The target is a PepSY domain-containing protein from Pseudomonadota.

Target sequence: MKKIQSILMVSMLLGTISVPAMADNDERIYRENRNQYITHDKAREIAIESVGGGYVKHDDVDFEYNRQYGAHFEVEVHGQDGREYEIKIDAKTGKVLYKHQDQ

Starting nanobody, numbered sequentially along the chain: QVQLQESGGGLVQAGGSLRLSCAVSGIAVSENAMYWYRQAPGKQRELVAIILSSGSTFYADSAKGRFTISRDNTKNTVYLQMDNLKPEDTAVYYCNAFVDGSEYWGQGTQVTVSS

In silico complex, binder last:
């Protein structure tokens, strides 16, 4: 099970959620609806293309389900420009929903 | 079972060219992102080039304009054409892929550029 340390830092902005999103619940939703979603590997590729090149660590592609973005992937990209990016990708369509450069 | 096998390394004079190959089995290079990395003695492994399943390519600044990543889907092989080589390109070059959440590496091929 991946650590959820970064979720604690973001949960304050999502204060309308009474309990932080749990990786086990999101993983269950993914498995039960797998045929509707793109793969983690495809999400990784979309994220890399969206930032113009970089890499994504083994465990930095997470499926999430919440009210704000619905079923989506959260991808952390280490860009070739040396910057860190947070990308959210619609799990059904592969559309990039959110792109933020951490600096 | 995914396997990556690099070849084509060797000794070359500065300004010369080499073509590296990565023979791939267990996955289709047309359906998966493929990567070239390199590691020089005493340095961390660094990304050199990417080819995505879409065919889009990306390069590290040190490689832009000199290196070209490509693939042959019928041979299931990825290539790195390296032109105008410099001594600082001396490294072990690795082929890499992510498949179903697992990372795969080849054994590496040594490239040595003499001045």
């Amino acid at each position: 099970m991946k650590k959820i340390q970064s979720i604690l830092m973001v949960s304050m902005l999502l204060g309308t959620i009474s309990v932080p999103a749990m990786a086990d619940n999101d993983e269950r939703i993914y498995r039960e609806n797998r045929n509707q979603y793109i793969t983690h590997d495809k999400a990784r590729e979309i994220a890399i293309e969206s930032v113009g090149g970089g890499y994504v660590k083994h465990d930095d592609v997470d499926f999430e389900y919440n009210r704000q973005y619905g079923a989506h992937f959260e991808v952390e990209v280490h860009g070739q420009d040396g910057r860190e990016y947070e990308i959210k990708i619609d799990a059904k369509t592969g559309k990039v929903l959110y792109k933020h450069q951490d600096q | 079972q995914v396997q990556l096998q690099e070849s084509g390394g060797g000794l070359v004079q500065a300004g010369g060219s080499l073509r590296l190959s990565c023979a791939v089995s267990g996955i289709a290079v047309s359906e998966n992102a493929m990567y070239w990395y390199r590691q020089a003695p005493g340095k961390q492994r660094e990304l050199v080039a990417i080819i995505l399943s879409s065919g889009s390519t990306f390069y590290a600044d040190s490689a832009k304009g000199r290196f070209t990543i490509s693939r042959d889907n019928t041979k299931n092989t990825v290539y790195l054409q390296m032109d105008n080589l410099k001594p600082e390109d001396t490294a072990v070059y690795y082929c890499n892929a992510f498949v179903d959440g697992s990372e795969y590496w080849g054994q590496g091929t040594q490239v040595t550029v003499s001045s």

All structures and binding outcomes here are model predictions, and experiments might show otherwise.

Trial 1 makes D100E in the binder's CDR3. Asp100 hydrogen-bonds through the backbone to the target's Asp41, despite their like charges. The D100E variant probably binds the target worse than the parent, the best design so far. It has no reliable predicted placement. Glutamate keeps the negative charge, and its extra length may disturb the backbone contact.

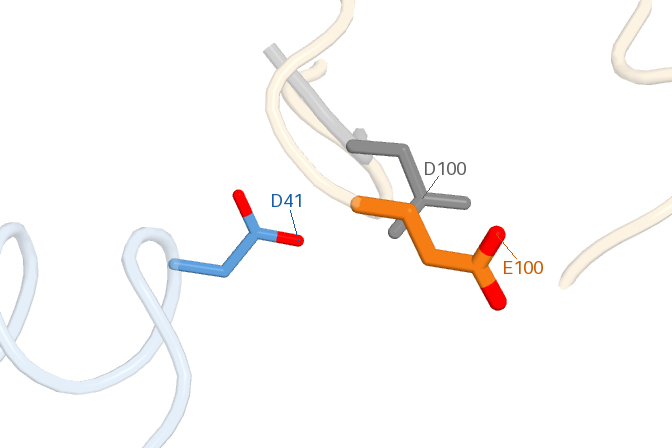
D100E near Asp41, with the old side chain gray, the new one orange and target residues blue. Throughout, dashed lines are the polar contacts of just the one model drawn; the text counts only contacts that most of the models share.

Trial 2 makes S54N in CDR2, where serine grazes the target's Glu45 and Glu49. With S54N, the binder likely ranks far below the parent. Its position on the target becomes uncertain. Such light contacts explain little, though the larger amide may suit the loop poorly.

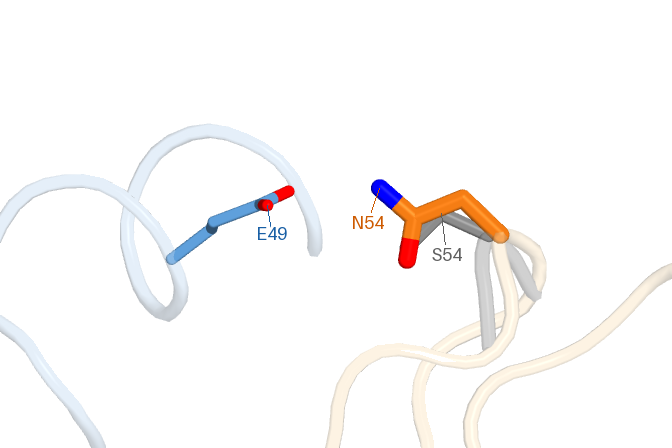
S54N near target Glu49, overlaid on the parent's pose.

Trial 3 makes A33P in CDR1. Ala33 rests against the target's Glu45 and forms a backbone hydrogen bond to it. With proline here, predicted binding gets much worse, and no clear binding mode emerges. Proline has no backbone NH to donate, so it probably forfeits that bond.

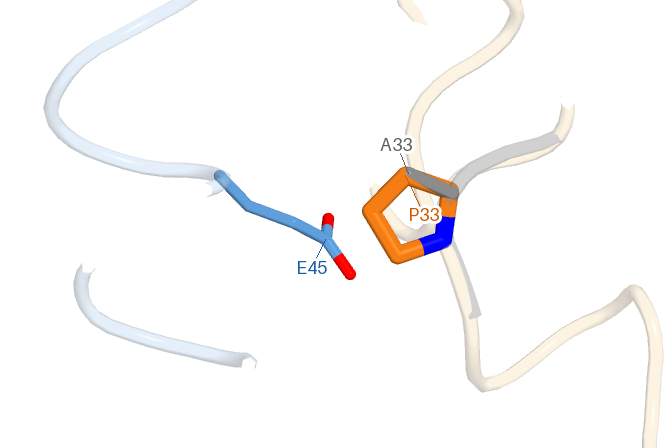
A33P near target Glu45, overlaid on the parent's pose.

Trial 4 makes I50L in CDR2, where isoleucine lightly touches the target's Ile48 and Gly54. With I50L, predicted binding weakens, and the docking is uncertain. The two side chains are isomers, so the position of the branch may matter to the fit.

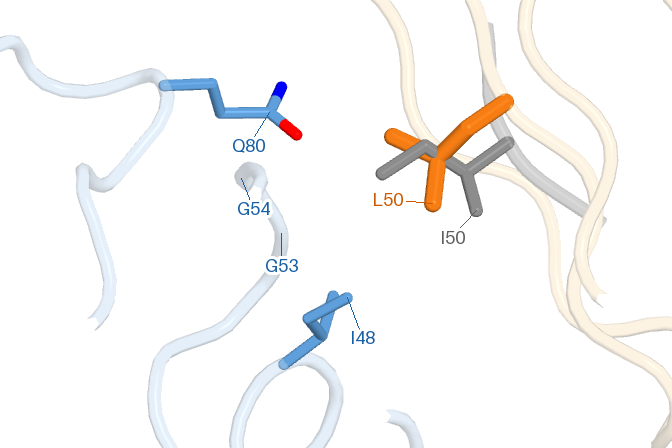
I50L beside target Ile48, Gly53, Gly54 and Gln80.

Trial 5 makes Y35R in CDR1, replacing a ring that lies against the target's Ile48. The Y35R variant probably binds far worse than the parent and cannot be placed reliably. A flexible, charged side chain is a poor partner for isoleucine, and the target's nearby Arg44 may repel it.

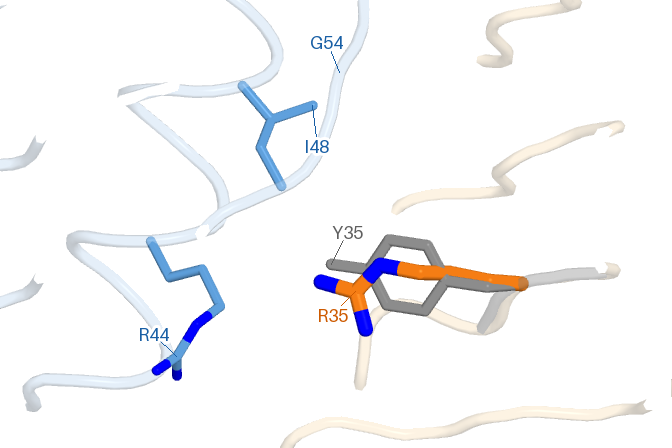
Y35R near target Arg44, Ile48 and Gly54, overlaid on the parent's pose.

Trial 6 makes F58L in CDR2. Phe58 covers the target's Glu49, Gly52 and Gly53, where a helix gives way to a loop. With F58L, the binder likely falls far below the parent, and its orientation is unresolved. Glycines leave backbone exposed, which a flat ring probably covers better than a branched chain.

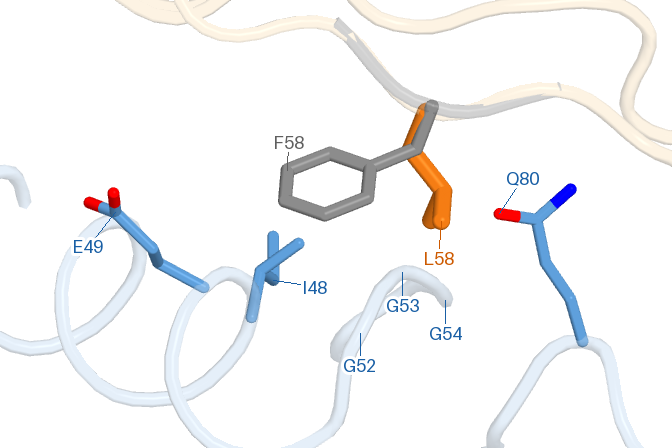
F58L near target Glu49, Gly52 and Gly53, overlaid on the parent's pose.

Trial 7 makes N32H in CDR1, where asparagine just reaches the target's Glu45. With histidine here, predicted binding gets better. His32 brushes both Asp41 and Glu45 of the target. Imidazole can donate hydrogen bonds and carry some positive charge, which may suit this acidic patch, though the contacts remain faint. N32H is carried forward.

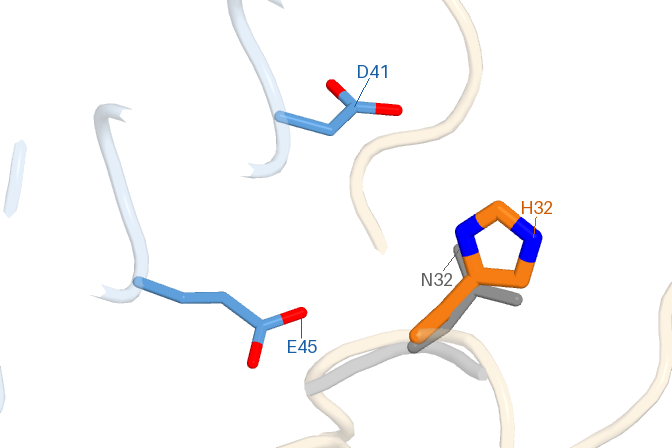
N32H beside target Asp41 and Glu45.

Trial 8 makes S54T, at the serine bordering the target's Glu45 and Glu49. With S54T, predicted binding holds about steady. Thr54 skims the target's Lys42 and Glu45. Threonine keeps the hydroxyl and adds only a methyl group, which may be why it is tolerated. The parent keeps serine.

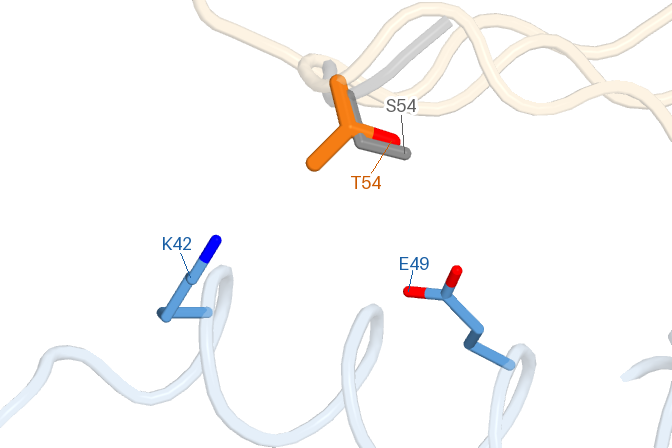
S54T beside target Lys42 and Glu49.

Trial 9 makes F58L in the parent carrying His32, again removing the ring over the target's Glu49, Gly52 and Gly53. This variant probably binds far worse than the parent. Its placement is doubtful, suggesting that His32 cannot make up for the lost aromatic surface.

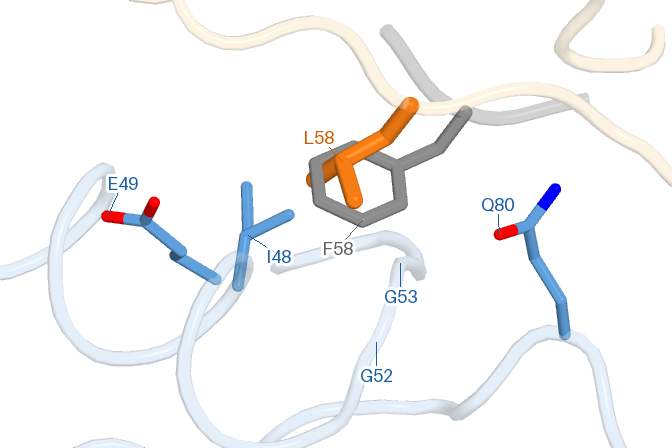
F58L beside target Glu49, Gly52 and Gly53.

Trial 10 makes Y35F, removing the hydroxyl from the ring that meets the target's Ile48. With Y35F, the binder likely ranks far above the parent. Phe35 keeps the same contact. Burying a hydroxyl without a hydrogen-bond partner is costly, so a wholly nonpolar ring may suit this spot better than either tyrosine or arginine. Y35F joins N32H in the parent.

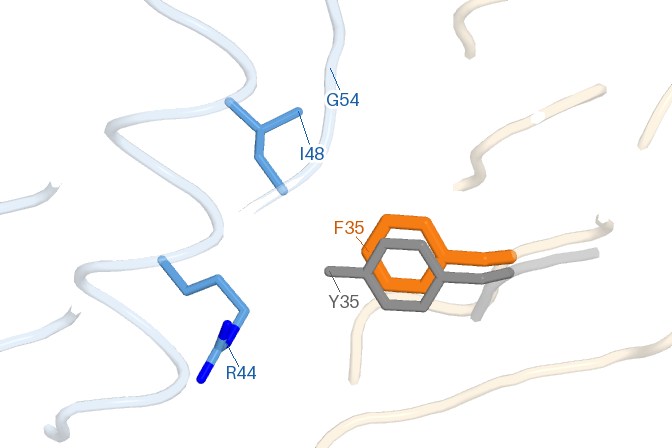
Y35F beside target Arg44, Ile48 and Gly54.

Trial 11 makes L52F in CDR2. Leu52 nestles against the target's Glu45 and Glu49, one helical turn apart. With phenylalanine here, predicted binding gets much worse, and no dependable arrangement is found. The larger, rigid ring may crowd the helix and displace neighboring hydrogen bonds.

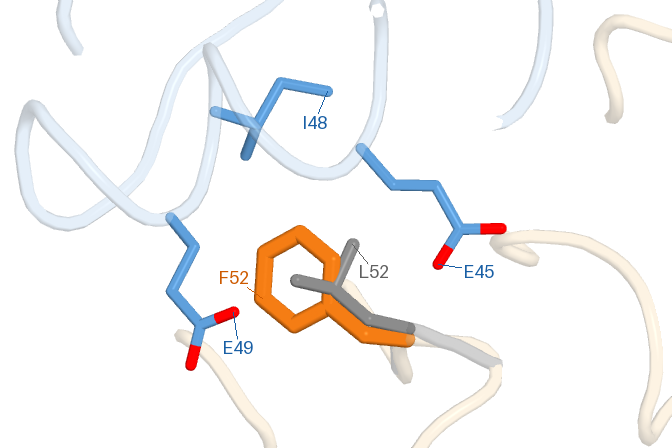
L52F near target Glu45, Ile48 and Glu49, overlaid on the parent's pose.

Trial 12 makes H32N, restoring asparagine where histidine grazes the target's Asp41 and Glu45. With H32N, predicted binding weakens sharply, and the docking becomes unclear. Histidine is thus favored with either tyrosine or phenylalanine at binder position 35, although its light contacts do not explain so large an effect.

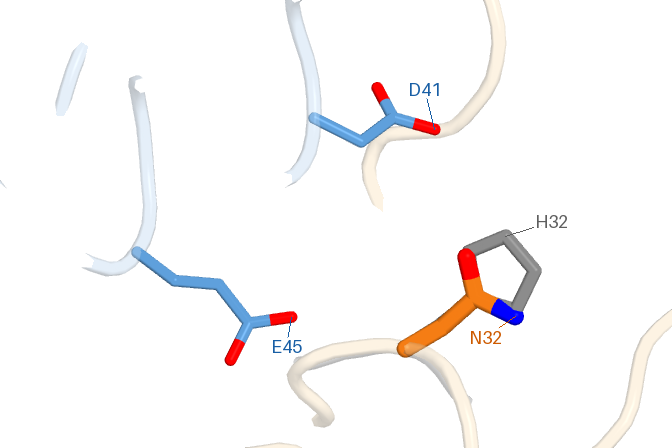
H32N near target Asp41 and Glu45, overlaid on the parent's pose.

Trial 13 makes D100Y, replacing the aspartate that makes a backbone hydrogen bond to the target's Asp41. The D100Y variant probably binds far worse than the parent and has no settled position. Removing the like charge does not help here. Both glutamate and tyrosine are larger than aspartate, so the loop may need a short side chain to hold its shape.

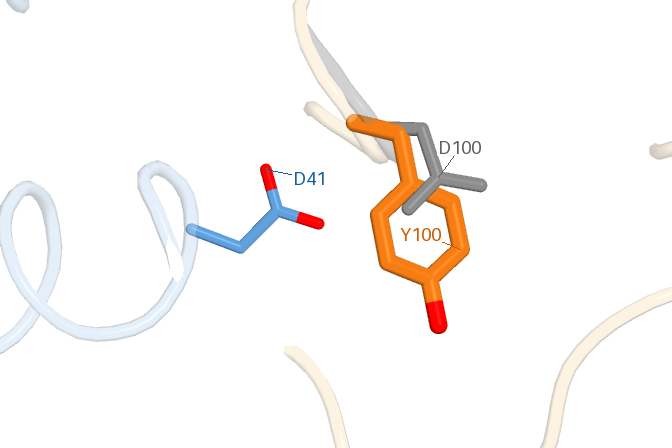
D100Y near target Asp41, overlaid on the parent's pose.

Trial 14 makes F98E in CDR3, where phenylalanine leans on the target's Arg44 and His58. With F98E, the binder likely ranks far below the parent, and the modelled complex is unreliable. Although glutamate could in principle pair with arginine, this site seems to need nonpolar contact with the arginine's stem and the histidine's ring.

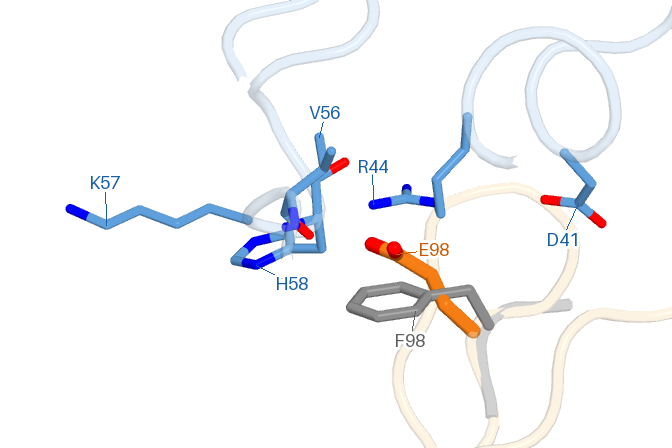
F98E near target Arg44 and His58, overlaid on the parent's pose.

Trial 15 makes S53H in CDR2. Ser53 hydrogen-bonds to the target's Glu45 through both backbone and side chain. With histidine here, predicted binding gets worse. His53 keeps both kinds of bond and also presses against that glutamate, so the contacts do not explain the loss. The bulkier side chain may strain the local geometry.

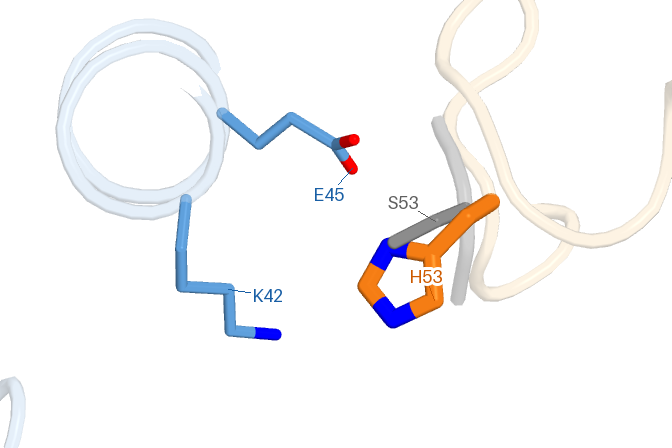
S53H beside target Lys42 and Glu45.

Trial 16 makes F98I, exchanging the ring against the target's Arg44 and His58 for a branched chain. With F98I, predicted binding improves. Ile98 contacts both residues, and the binder's Glu103 now meets the target's His58, while the binder's Gly101 loses a backbone hydrogen bond to the target's Asp41. A smaller side chain that remains nonpolar may let CDR3 settle more comfortably. F98I is carried forward.

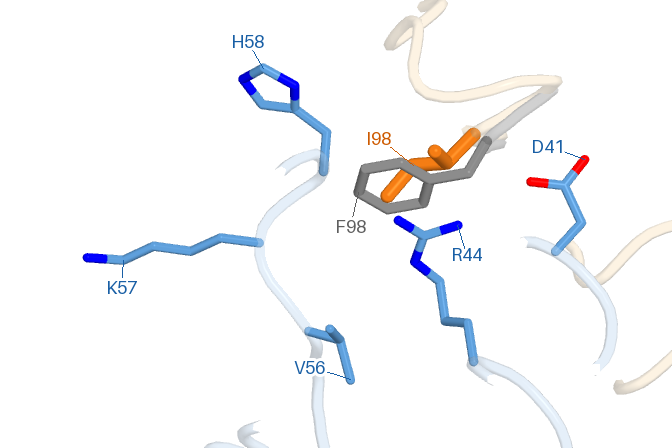
F98I beside target Asp41, Arg44 and His58.

Trial 17 makes S54I, at the serine lying lightly against the target's Glu45 and Glu49. The S54I variant probably binds far worse than the parent. Ile54 contacts the target's Ile46, and the binder shifts position. The new hydrophobic contact may come at the expense of the original fit. Taken with the asparagine and threonine results, this suggests a preference for a small side chain bearing a hydroxyl.

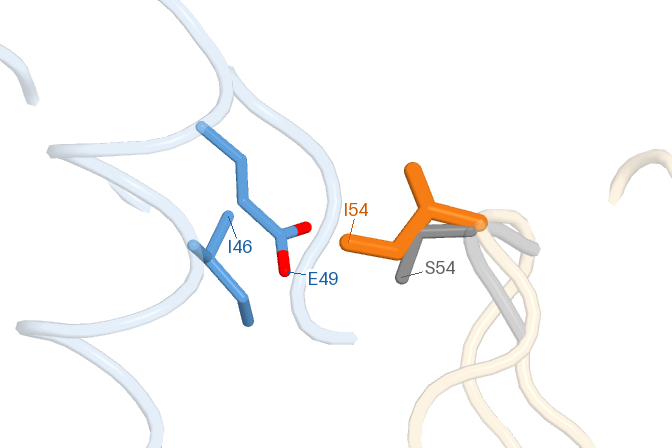
S54I near target Ile46 and Glu49, with the parent overlaid on the new pose.

The best design carries N32H, Y35F and F98I. It is predicted to bind far better than the starting nanobody, with a confidently modelled interface.

Final sequence: QVQLQESGGGLVQAGGSLRLSCAVSGIAVSEHAMFWYRQAPGKQRELVAIILSSGSTFYADSAKGRFTISRDNTKNTVYLQMDNLKPEDTAVYYCNAIVDGSEYWGQGTQVTVSS

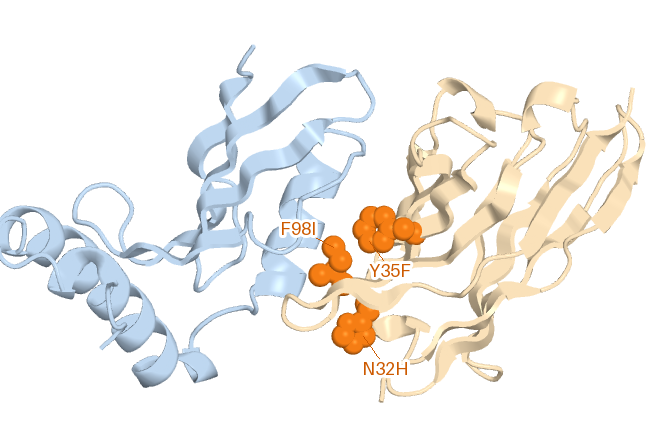
The final complex, with the target pale blue, the binder pale orange and the changed side chains as orange spheres.

The predictions favor a binder that combines compact polar contacts with closely fitted nonpolar ones along the target's helix from Asp41 to Glu49. The target's Glu45 takes hydrogen bonds from the binder's Ala33 and Ser53, and its Glu49 takes one from the binder's Ser56, while the binder's Leu52 lies against both glutamates. Backbone hydrogen bonds also join the binder's Asp100 to the target's Asp41, and the binder's Tyr59 to the target's Gln80. At the edge of the acidic patch, the binder does best with histidine at 32 and serine or threonine at 54.

For the nonpolar contacts, the predictions favor phenylalanine at binder position 35 against the target's Ile48, and isoleucine at 98 against its Arg44 and His58. The target's glycine-rich loop favors an aromatic ring at binder position 58, with the binder's Ile50 and framework Leu47 alongside. The changes to avoid in the binder are charged side chains at 35 and 98, proline at 33, leucine at 50 or 58, asparagine at 32, asparagine or isoleucine at 54, and extra bulk at 52, 53 or 100.